# Editing an antibody against a HicA family toxin

The target is a type II toxin-antitoxin system HicA family toxin from Synechococcales: MVRLSGFRYRDVVKRLKRVGFAFDRQAAGSHEIWYQASGQRYTTIPNHPGDMPEGTLRAILRQAGVSVDDFLAH

The starting antibody Fv, with heavy (HC) and light (LC) chains each numbered sequentially, is: VH: EVQLVESGGGLVQPGGSLRLSCAASGFTLSEFAIHWVRQAPGKGLEWVASIQEELLYTYYADSVKGRFTISADTSKNTAYLQMNSLRAEDTAVYYCARGGEDYRSGRDFVMEYWGQGTLVTVSS VL: DIQMTQSPSSLSASVGDRVTITCRASQSIRNFLAWYQQKPGKAPKLLIYSASTLQSGVPSRFSGSRSGTDFTLTISSLQPEDFATYYCQQSYLTSGGLTFGQGTKVEIK

This is the structural model for those sequences.
């Protein structure tokens, strides 16, 4: 399914902010830990230029507990 | 049933190399964080390295950076720890462990399942 | 780097005693703390995650709690099979990685 292709770091974090995630801290390399206080959840997001791999975005959403439908809703 | 089986430990001289394997069964390795944790004889637990293939991260303890490389082969459902430039202080039982479901509560970094360990001895 | 300071280093107790082990984090780790039990010659076993959530299959005599950066593992009534070493571990993760406390050895009198 190609529903999650064409998203960049900026697009991903923008949408995650709308569901209550905020930047929490820098992890190793380019990876950032983002945290949602309401759900007491975190997800790990690579800050790389270019399109984020679809599989990686799917894993980010799974870790965040955010459905693909909710992520795409705008 | 979830299982992790380490292999590849042994006796090696200082400056030598060794590759440890962690064969996983009962789950798809690329969906979970895999950790290496070591324990020197009579000492406590020390985290060594972590990999999560889908999230594209690898992390290393400062004591092993530049010498050890964690990797995975998804076709074999197996993780590896390549250990180079070994030192006497690397002598330990090496465990591999699987993180929890990364779906809830950040359990990636909680070590829910452990292998039996494999002994690495670095000695002249 | 997040340091986990565990106390005591060892203790001796009788069957039936209430045992308390503490772990202090050098900075806030929210509730991202795990407790492990390790018996001699065996791999560690997860007891508690998220500071207070009991892992499946772990006896209810084990419990965990948090006050700020201070975390406590309690064994309400010590059993002979609880002879082991206990480790706390922050599961919060920073660029310094994951860290364990130095361990607490519980000996049965």
């Amino acid at each position: 399914m190609v529903r999650l292709s064409g998203f960049r770091y900026r697009d991903v974090v923008k949408r995650l902010k709308r569901v209550g995630f905020a930047f929490d801290r820098q992890a190793a390399g380019s990876h950032e830990i983002w945290y949602q206080a309401s759900g007491q959840r975190y997800t790990t997001i690579p800050n790389h230029p270019g399109d984020m791999p679809e599989g990686t975005l799917r894993a980010i959403l799974r870790q965040a507990g955010v459905s693909v439908d909710d992520f795409l809703a705008h | 049933e979830v299982q992790l089986v380490e292999s590849g430990g042994g006796l090696v001289q200082p400056g030598g190399s060794l590759r440890l394997s962690c064969a996983a069964s009962g789950f798809t390795l690329s969906e979970f964080a895999i950790h290496w944790v070591r324990q020197a004889p009579g000492k406590g637990l020390e985290w060594v390295a972590s990999i999560q293939e889908e999230l594209l991260y690898t992390y290393y303890a400062d004591s092993v950076k530049g010498r050890f490389t964690i990797s995975a082969d998804t076709s074999k459902n197996t993780a590896y720890l390549q250990m180079n430039s070994l030192r006497a202080e690397d002598t330990a039982v090496y465990y591999c462990a699987r993180g929890g479901e990364d779906y809830r509560s950040g359990r990636d970094f909680v070590m829910e399942y452990w292998g039996q360990g494999t002994l690495v001895t670095v000695s002249s | 780097d997040i340091q986990m300071t565990q106390s005591p280093s060892s203790l001796s107790a009788s069957v039936g005693d209430r045992v308390t082990i503490t772990c202090r984090a050098s900075q806030s780790i929210r509730n991202f703390l795990a407790w492990y039990q390790q018996k001699p010659g065996k791999a560690p076993k997860l007891l508690i995650y998220s500071a207070s959530t009991l892992q499946s299959g772990v006896p209810s005599r084990f419990s965990g709690s948090r006050s700020g950066t201070d975390f406590t593992l309690t064994i309400s009534s010590l059993q002979p099979e609880d002879f082991a070493t206990y480790y706390c571990q922050q599961s919060y993760l920073t660029s310094g990685g994951l860290t364990f406390g130095q361990g607490t050895k519980v000996e049965i009198k």

All structures and binding changes here are computed predictions, not measurements.

## Variant 1

HC Leu55 rests against target Ala59 and Ile60 and makes a backbone hydrogen bond to His31. LC Tyr92 hydrogen-bonds to target Asp24 and Arg25. With HC Leu55 to Met and LC Tyr92 to Leu, would binding suffer?

Yes, predicted binding suffers badly, so the starting design remains the parent, the best so far. No reliable binding arrangement emerges, and either edit could be responsible.

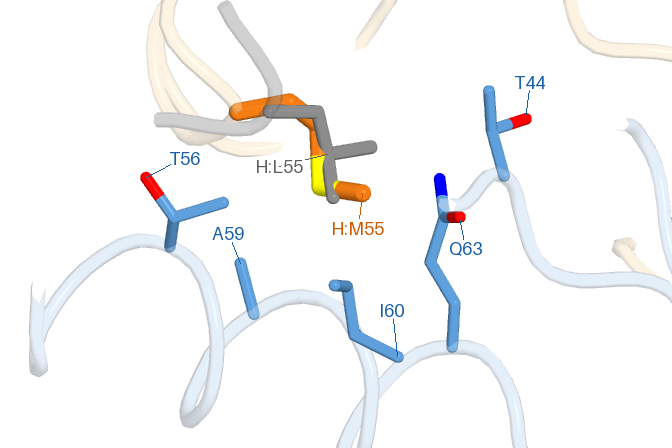
HC Leu55 to Met near target Ala59 and Ile60, with the old side chain gray, the new orange and target residues blue. The close-ups each come from a single predicted structure, whose polar contacts are dashed; the discussion ignores those that don't recur across predictions.

## Variant 2

HC Gly106 makes a backbone hydrogen bond to target Tyr42, while LC Ser91 has no consistent contact. Would HC Gly106 to Ile and LC Ser91 to Tyr make binding worse or better?

Far worse, by prediction. The antibody's placement becomes uncertain, perhaps because one or both sites lack room for a bulky side chain.

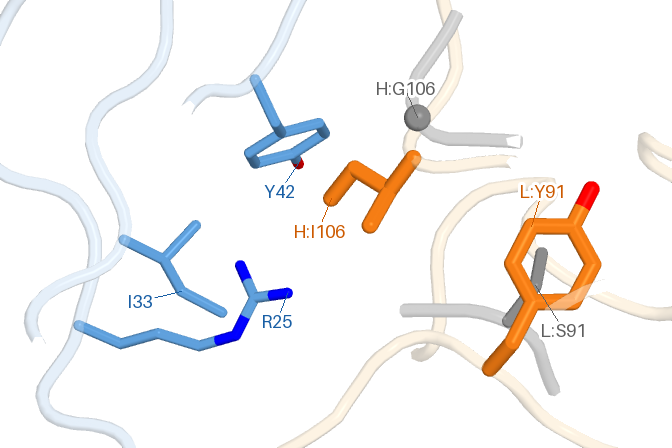
HC Gly106 to Ile and LC Ser91 to Tyr, with target Arg25, Ile33 and Tyr42.

## Variant 3

LC Asn31 grazes target Gln40, and LC Tyr92 engages target Asp24 and Arg25. How does LC Asn31 to Gln with LC Tyr92 to Asp fare?

It is predicted to fare far worse, with no dependable complex. Asp92 may remove aromatic packing against target Arg25 while bringing a like charge toward Asp24.

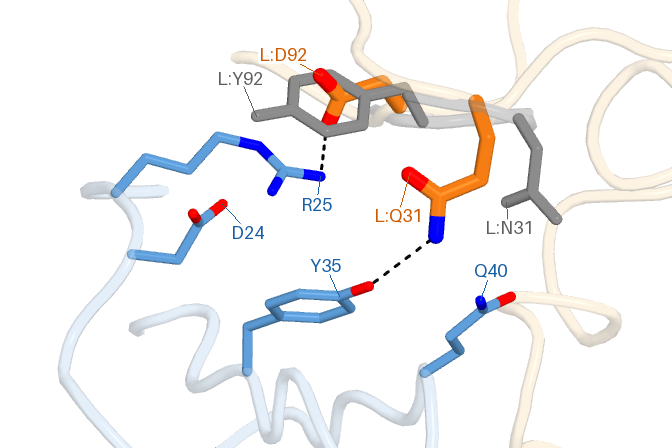
LC Asn31 to Gln and Tyr92 to Asp, with target Asp24, Arg25 and Gln40.

## Variant 4

HC Tyr59 lies against target Ala27 and Ala28, while LC Gly96 has no lasting contact. With HC Tyr59 to His and LC Gly96 to Pro, would binding suffer?

No, predicted binding improves greatly, and this becomes the parent. His59 keeps the Ala28 contact as the antibody shifts: HC Glu54 gains packing against target Ala59, HC Tyr57 reaches target Ala28, and HC Leu56 trades target Thr56 for Pro53. Target Tyr42 loses its bond to HC Gly106 and its packing with HC Phe109. The smaller ring may allow closer seating, or proline may stiffen its loop.

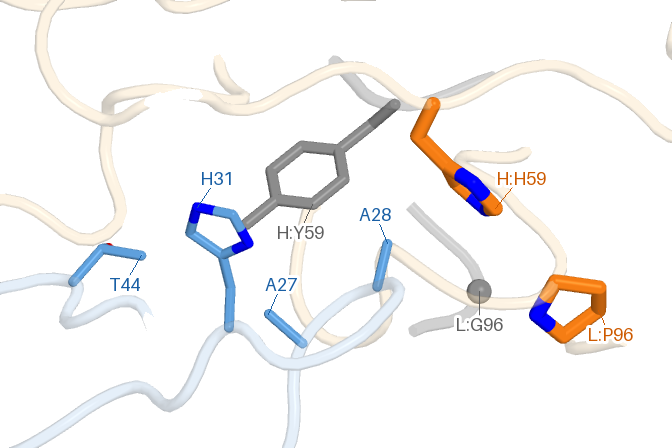
HC Tyr59 to His and LC Gly96 to Pro, with target Ala27, Ala28 and His31.

## Variant 5

Neither HC Glu53 nor LC Leu93 consistently touches the target in this parent. Would HC Glu53 to Ile and LC Leu93 to Gly make binding worse or better?

Worse, in the prediction. Gly93 brushes target Ala27 and LC Thr94 meets target Arg25, but LC Ser95 loses target Ala28. Glycine may loosen this loop.

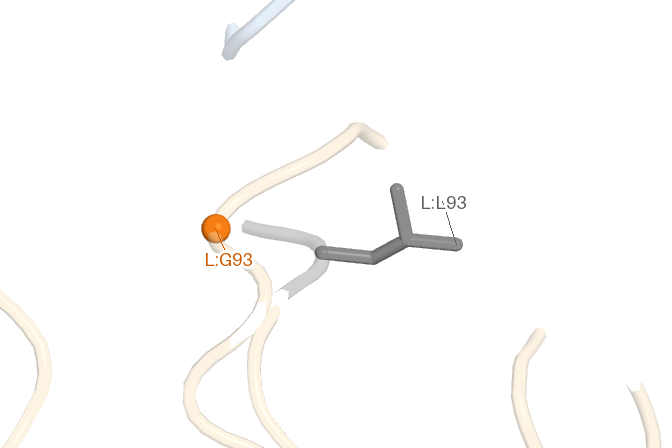
LC Leu93 to Gly, with no target residue near enough to draw.

## Variant 6

LC Ser91 grazes target Arg25, which LC Tyr92 holds through packing and a backbone hydrogen bond. How does LC Ser91 to Leu with LC Tyr92 to Met fare?

Its computed binding is far worse, with no trustworthy placement. Methionine may poorly replace a flat ring against arginine, or leucine may crowd the loop.

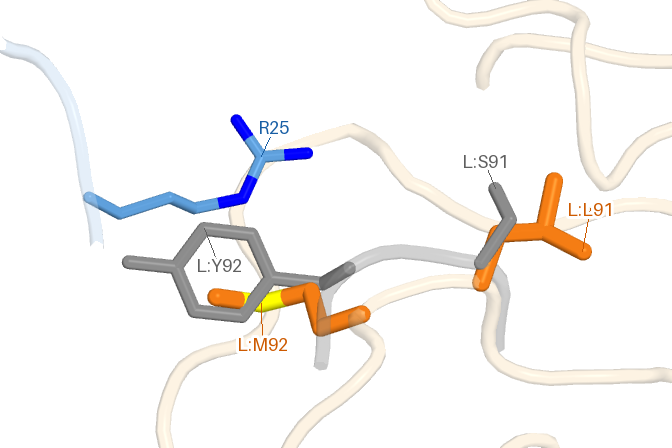
LC Ser91 to Leu and Tyr92 to Met, overlaid on the parent's pose beside target Arg25.

## Variant 7

HC Arg104 skims target Gln40 and Arg41. LC Arg30 forms a salt bridge with target Asp24, near the like-charged Arg25. With HC Arg104 to Met and LC Arg30 to Leu, would binding suffer?

Yes, modelled binding suffers severely, leaving the new contacts uncertain. Losing the salt bridge may outweigh any relief from repulsion between arginines.

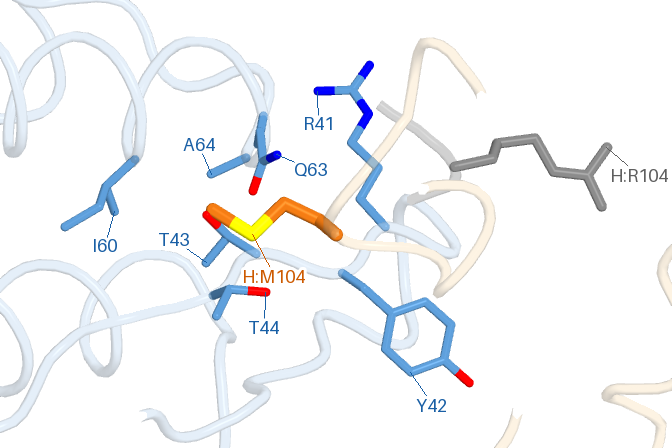
HC Arg104 to Met, overlaid on the parent's pose near target Arg41, Tyr42 and Gln63.

## Variant 8

HC Leu55 contacts target His31, Ala59 and Ile60, and HC Tyr57 covers target Ala28 and His31. Would HC Leu55 to Ile and HC Tyr57 to Glu make binding worse or better?

Much worse, as computed, with no convincing complex. Isoleucine branches nearer the backbone and may fit poorly, while glutamate could be costly to bury where a ring sat.

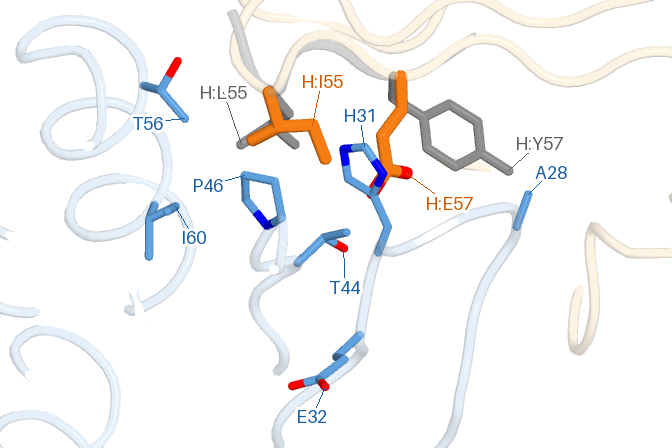
HC Leu55 to Ile and Tyr57 to Glu, overlaid on the parent's pose near target Ala28, His31 and Ile60.

## Variant 9

LC Thr53 has no regular contact, and LC Ser91 just reaches target Arg25. How does LC Thr53 to Lys with LC Ser91 to Asp fare?

It is predicted to fare worse. Lys53 finds no partner, and Asp91 only grazes Arg25, forming no salt bridge. The contacts do not explain the decline.

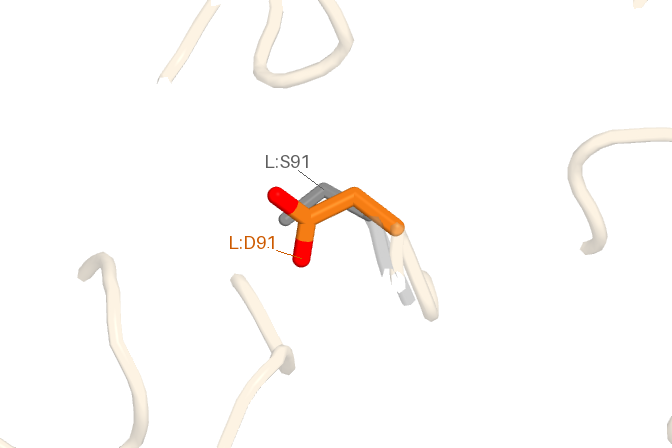
LC Ser91 to Asp, with no target residue near enough to draw.

## Variant 10

HC Glu31 leans on target Arg62, and HC His59 on target Ala28. With HC Glu31 to Trp and HC His59 to Tyr, would binding suffer?

Yes, expected binding falls sharply, and the docking becomes uncertain. Restoring tyrosine may undo the earlier gain, though bulky Trp31 could also be responsible.

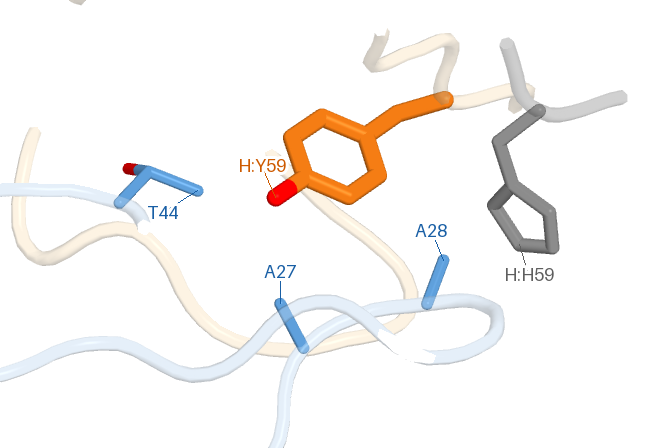
HC His59 to Tyr, with target Ala27, Ala28 and Thr44.

## Variant 11

HC Ala33 has no persistent contact, while LC Ser95 sits against target Ala28. Would HC Ala33 to Ile and LC Ser95 to Asp make binding worse or better?

Better, by prediction, and both edits join the parent. Ile33 still lacks a target partner and Asp95 keeps Ala28, so these contacts leave the gain unexplained. Isoleucine might brace neighbouring loops, or aspartate might suit the arginine-rich target.

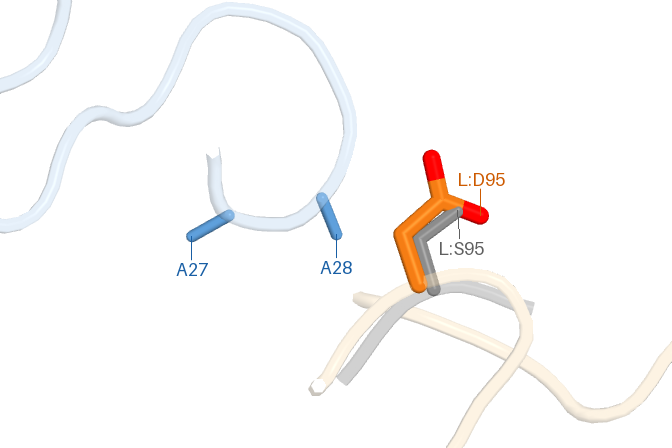
LC Ser95 to Asp, with target Ala27 and Ala28.

## Variant 12

HC His59 touches target Ala28, while LC Leu93 lacks a stable contact. How does HC His59 to Phe with LC Leu93 to Gly fare?

It fares far worse in the prediction. Phe59 keeps Ala28, and HC Tyr57 and Phe109 gain contacts, but HC Glu31 loses its packing against target Arg62. Histidine's size or polarity may matter, as may glycine's flexibility.

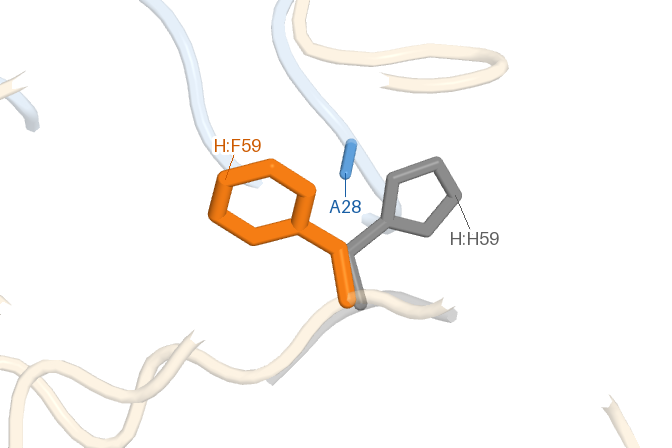
HC His59 to Phe, with target Ala28.

## Variant 13

HC Glu53 and LC Leu93 still lack regular target contacts. With HC Glu53 to Ile and LC Leu93 to Gly on the current parent, would binding suffer?

Yes, predicted binding suffers again. Gly93 brushes the target and LC Thr94 meets target Arg25, but LC Thr94 and Asp95 lose target Ala28, again suggesting a loosened loop. HC Tyr103 also loses its hydrogen bond to target Gln63.

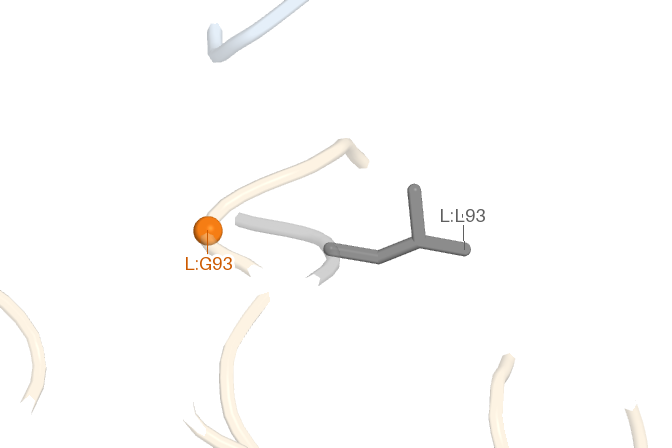
LC Leu93 to Gly, with no target residue near enough to draw.

## Variant 14

HC Leu56 rests on target Pro53 and makes a backbone hydrogen bond to His31. HC Ser105 has no consistent contact. Would HC Leu56 to Tyr and HC Ser105 to Glu make binding worse or better?

Far worse, as modelled. Tyr56 keeps Pro53 but loses the His31 bond, and Glu105 skims target Gln40 and Tyr42. HC Leu55 trades target Ala59 and Ile60 for Thr44, and HC Tyr103 loses its bond to target Gln63. The larger ring may displace its loop.

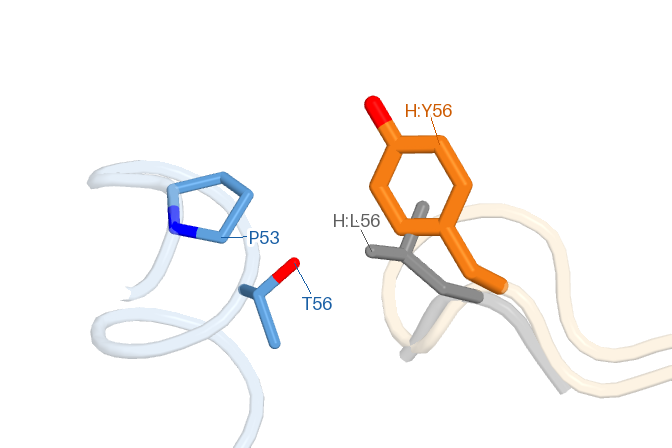
HC Leu56 to Tyr, with target Pro53 and Thr56.

## Variant 15

HC Ser105 lacks a regular partner, and HC Gly106 grazes target Tyr42. How does HC Ser105 to Glu with HC Gly106 to Ser fare?

It is expected to fare far worse. Glu105 brushes Tyr42 and Ser106 presses against it, but packing is lost between HC Leu55 and target Ile60, and between HC Arg104 and target Arg41. The loop may need glycine's backbone freedom, though Glu105, shared with the previous variant, is also suspect.

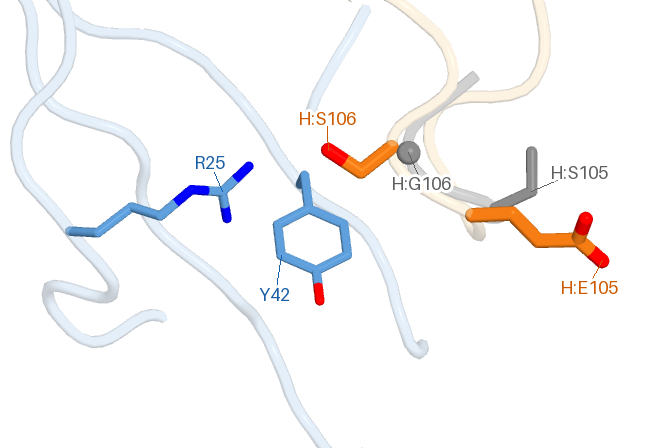
HC Ser105 to Glu and Gly106 to Ser, with target Arg25 and Tyr42.

## Variant 16

HC Glu31 holds target Arg62 through packing and a backbone hydrogen bond, while HC Gln52 skims target Arg62 and Gln63. With HC Glu31 to Tyr and HC Gln52 to Lys, would binding suffer?

Yes, computed binding weakens. Tyr31 keeps the packing without the bond, Lys52 grazes Gln63, and HC Tyr103 loses its Gln63 bond. Both edits make the antibody more positive, which probably suits Arg62 poorly.

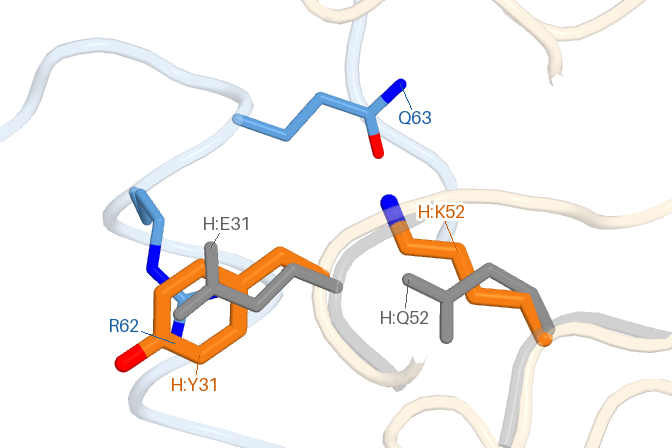
HC Glu31 to Tyr and Gln52 to Lys, with target Arg62 and Gln63.

## Variant 17

HC Glu54 forms a salt bridge with target Arg62 and contacts Thr56 and Ala59. HC Tyr57 covers target Ala28 and His31. Would HC Glu54 to Met and HC Tyr57 to Leu make binding worse or better?

Far worse, by prediction, with no reliable bound structure. Losing the charge pair, the aromatic surface or both is the likely cause.

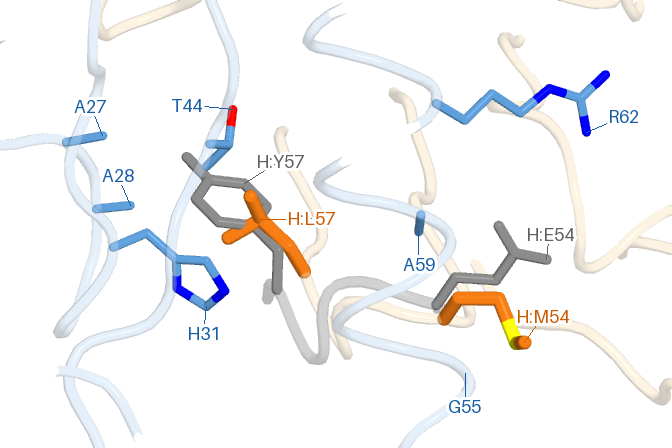
HC Glu54 to Met and Tyr57 to Leu, with target Ala28, His31, Ala59 and Arg62.

## What this target wants

Variant 11 is the best design, predicted to bind far better than the start. It carries HC Ala33 to Ile, HC Tyr59 to His, LC Ser95 to Asp and LC Gly96 to Pro: VH: EVQLVESGGGLVQPGGSLRLSCAASGFTLSEFIIHWVRQAPGKGLEWVASIQEELLYTHYADSVKGRFTISADTSKNTAYLQMNSLRAEDTAVYYCARGGEDYRSGRDFVMEYWGQGTLVTVSS VL: DIQMTQSPSSLSASVGDRVTITCRASQSIRNFLAWYQQKPGKAPKLLIYSASTLQSGVPSRFSGSRSGTDFTLTISSLQPEDFATYYCQQSYLTDPGLTFGQGTKVEIK

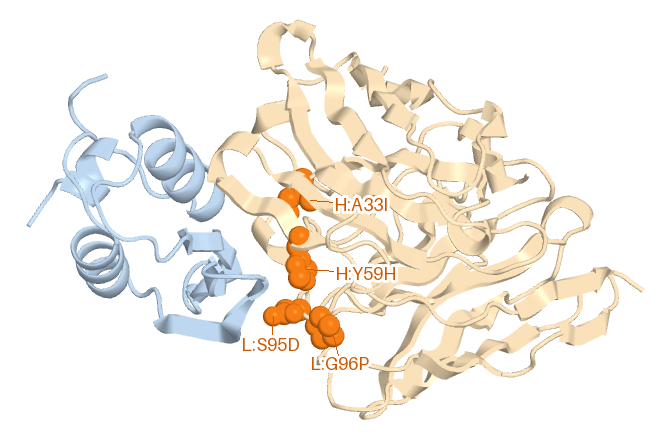
The final complex, with the target pale blue, the antibody pale orange and changed side chains as orange spheres.

The predictions favor opposite charges at two sites: HC Glu54, with Glu31 nearby, facing target Arg62, and LC Arg30 facing target Asp24. They favor leucines at HC 55 and 56 against target Ala59, Ile60 and Pro53, preserving the backbone bonds to His31. Aromatic residues carry much of the rest: HC Tyr57 at target Ala28 and His31, HC Tyr103 at target Tyr42 and Gln63, and LC Phe32 and Tyr92 at target Arg25. Around target Ala28, the preferred combination is compact HC His59 and an LC loop holding Leu93, Asp95 and Pro96.

Because the edits come in pairs, individual preferences remain inferences. The predictions argue against removing salt bridges or interface rings, enlarging HC 56, 59 or 106 or LC 91, and introducing glutamate at HC 105 or glycine at LC 93.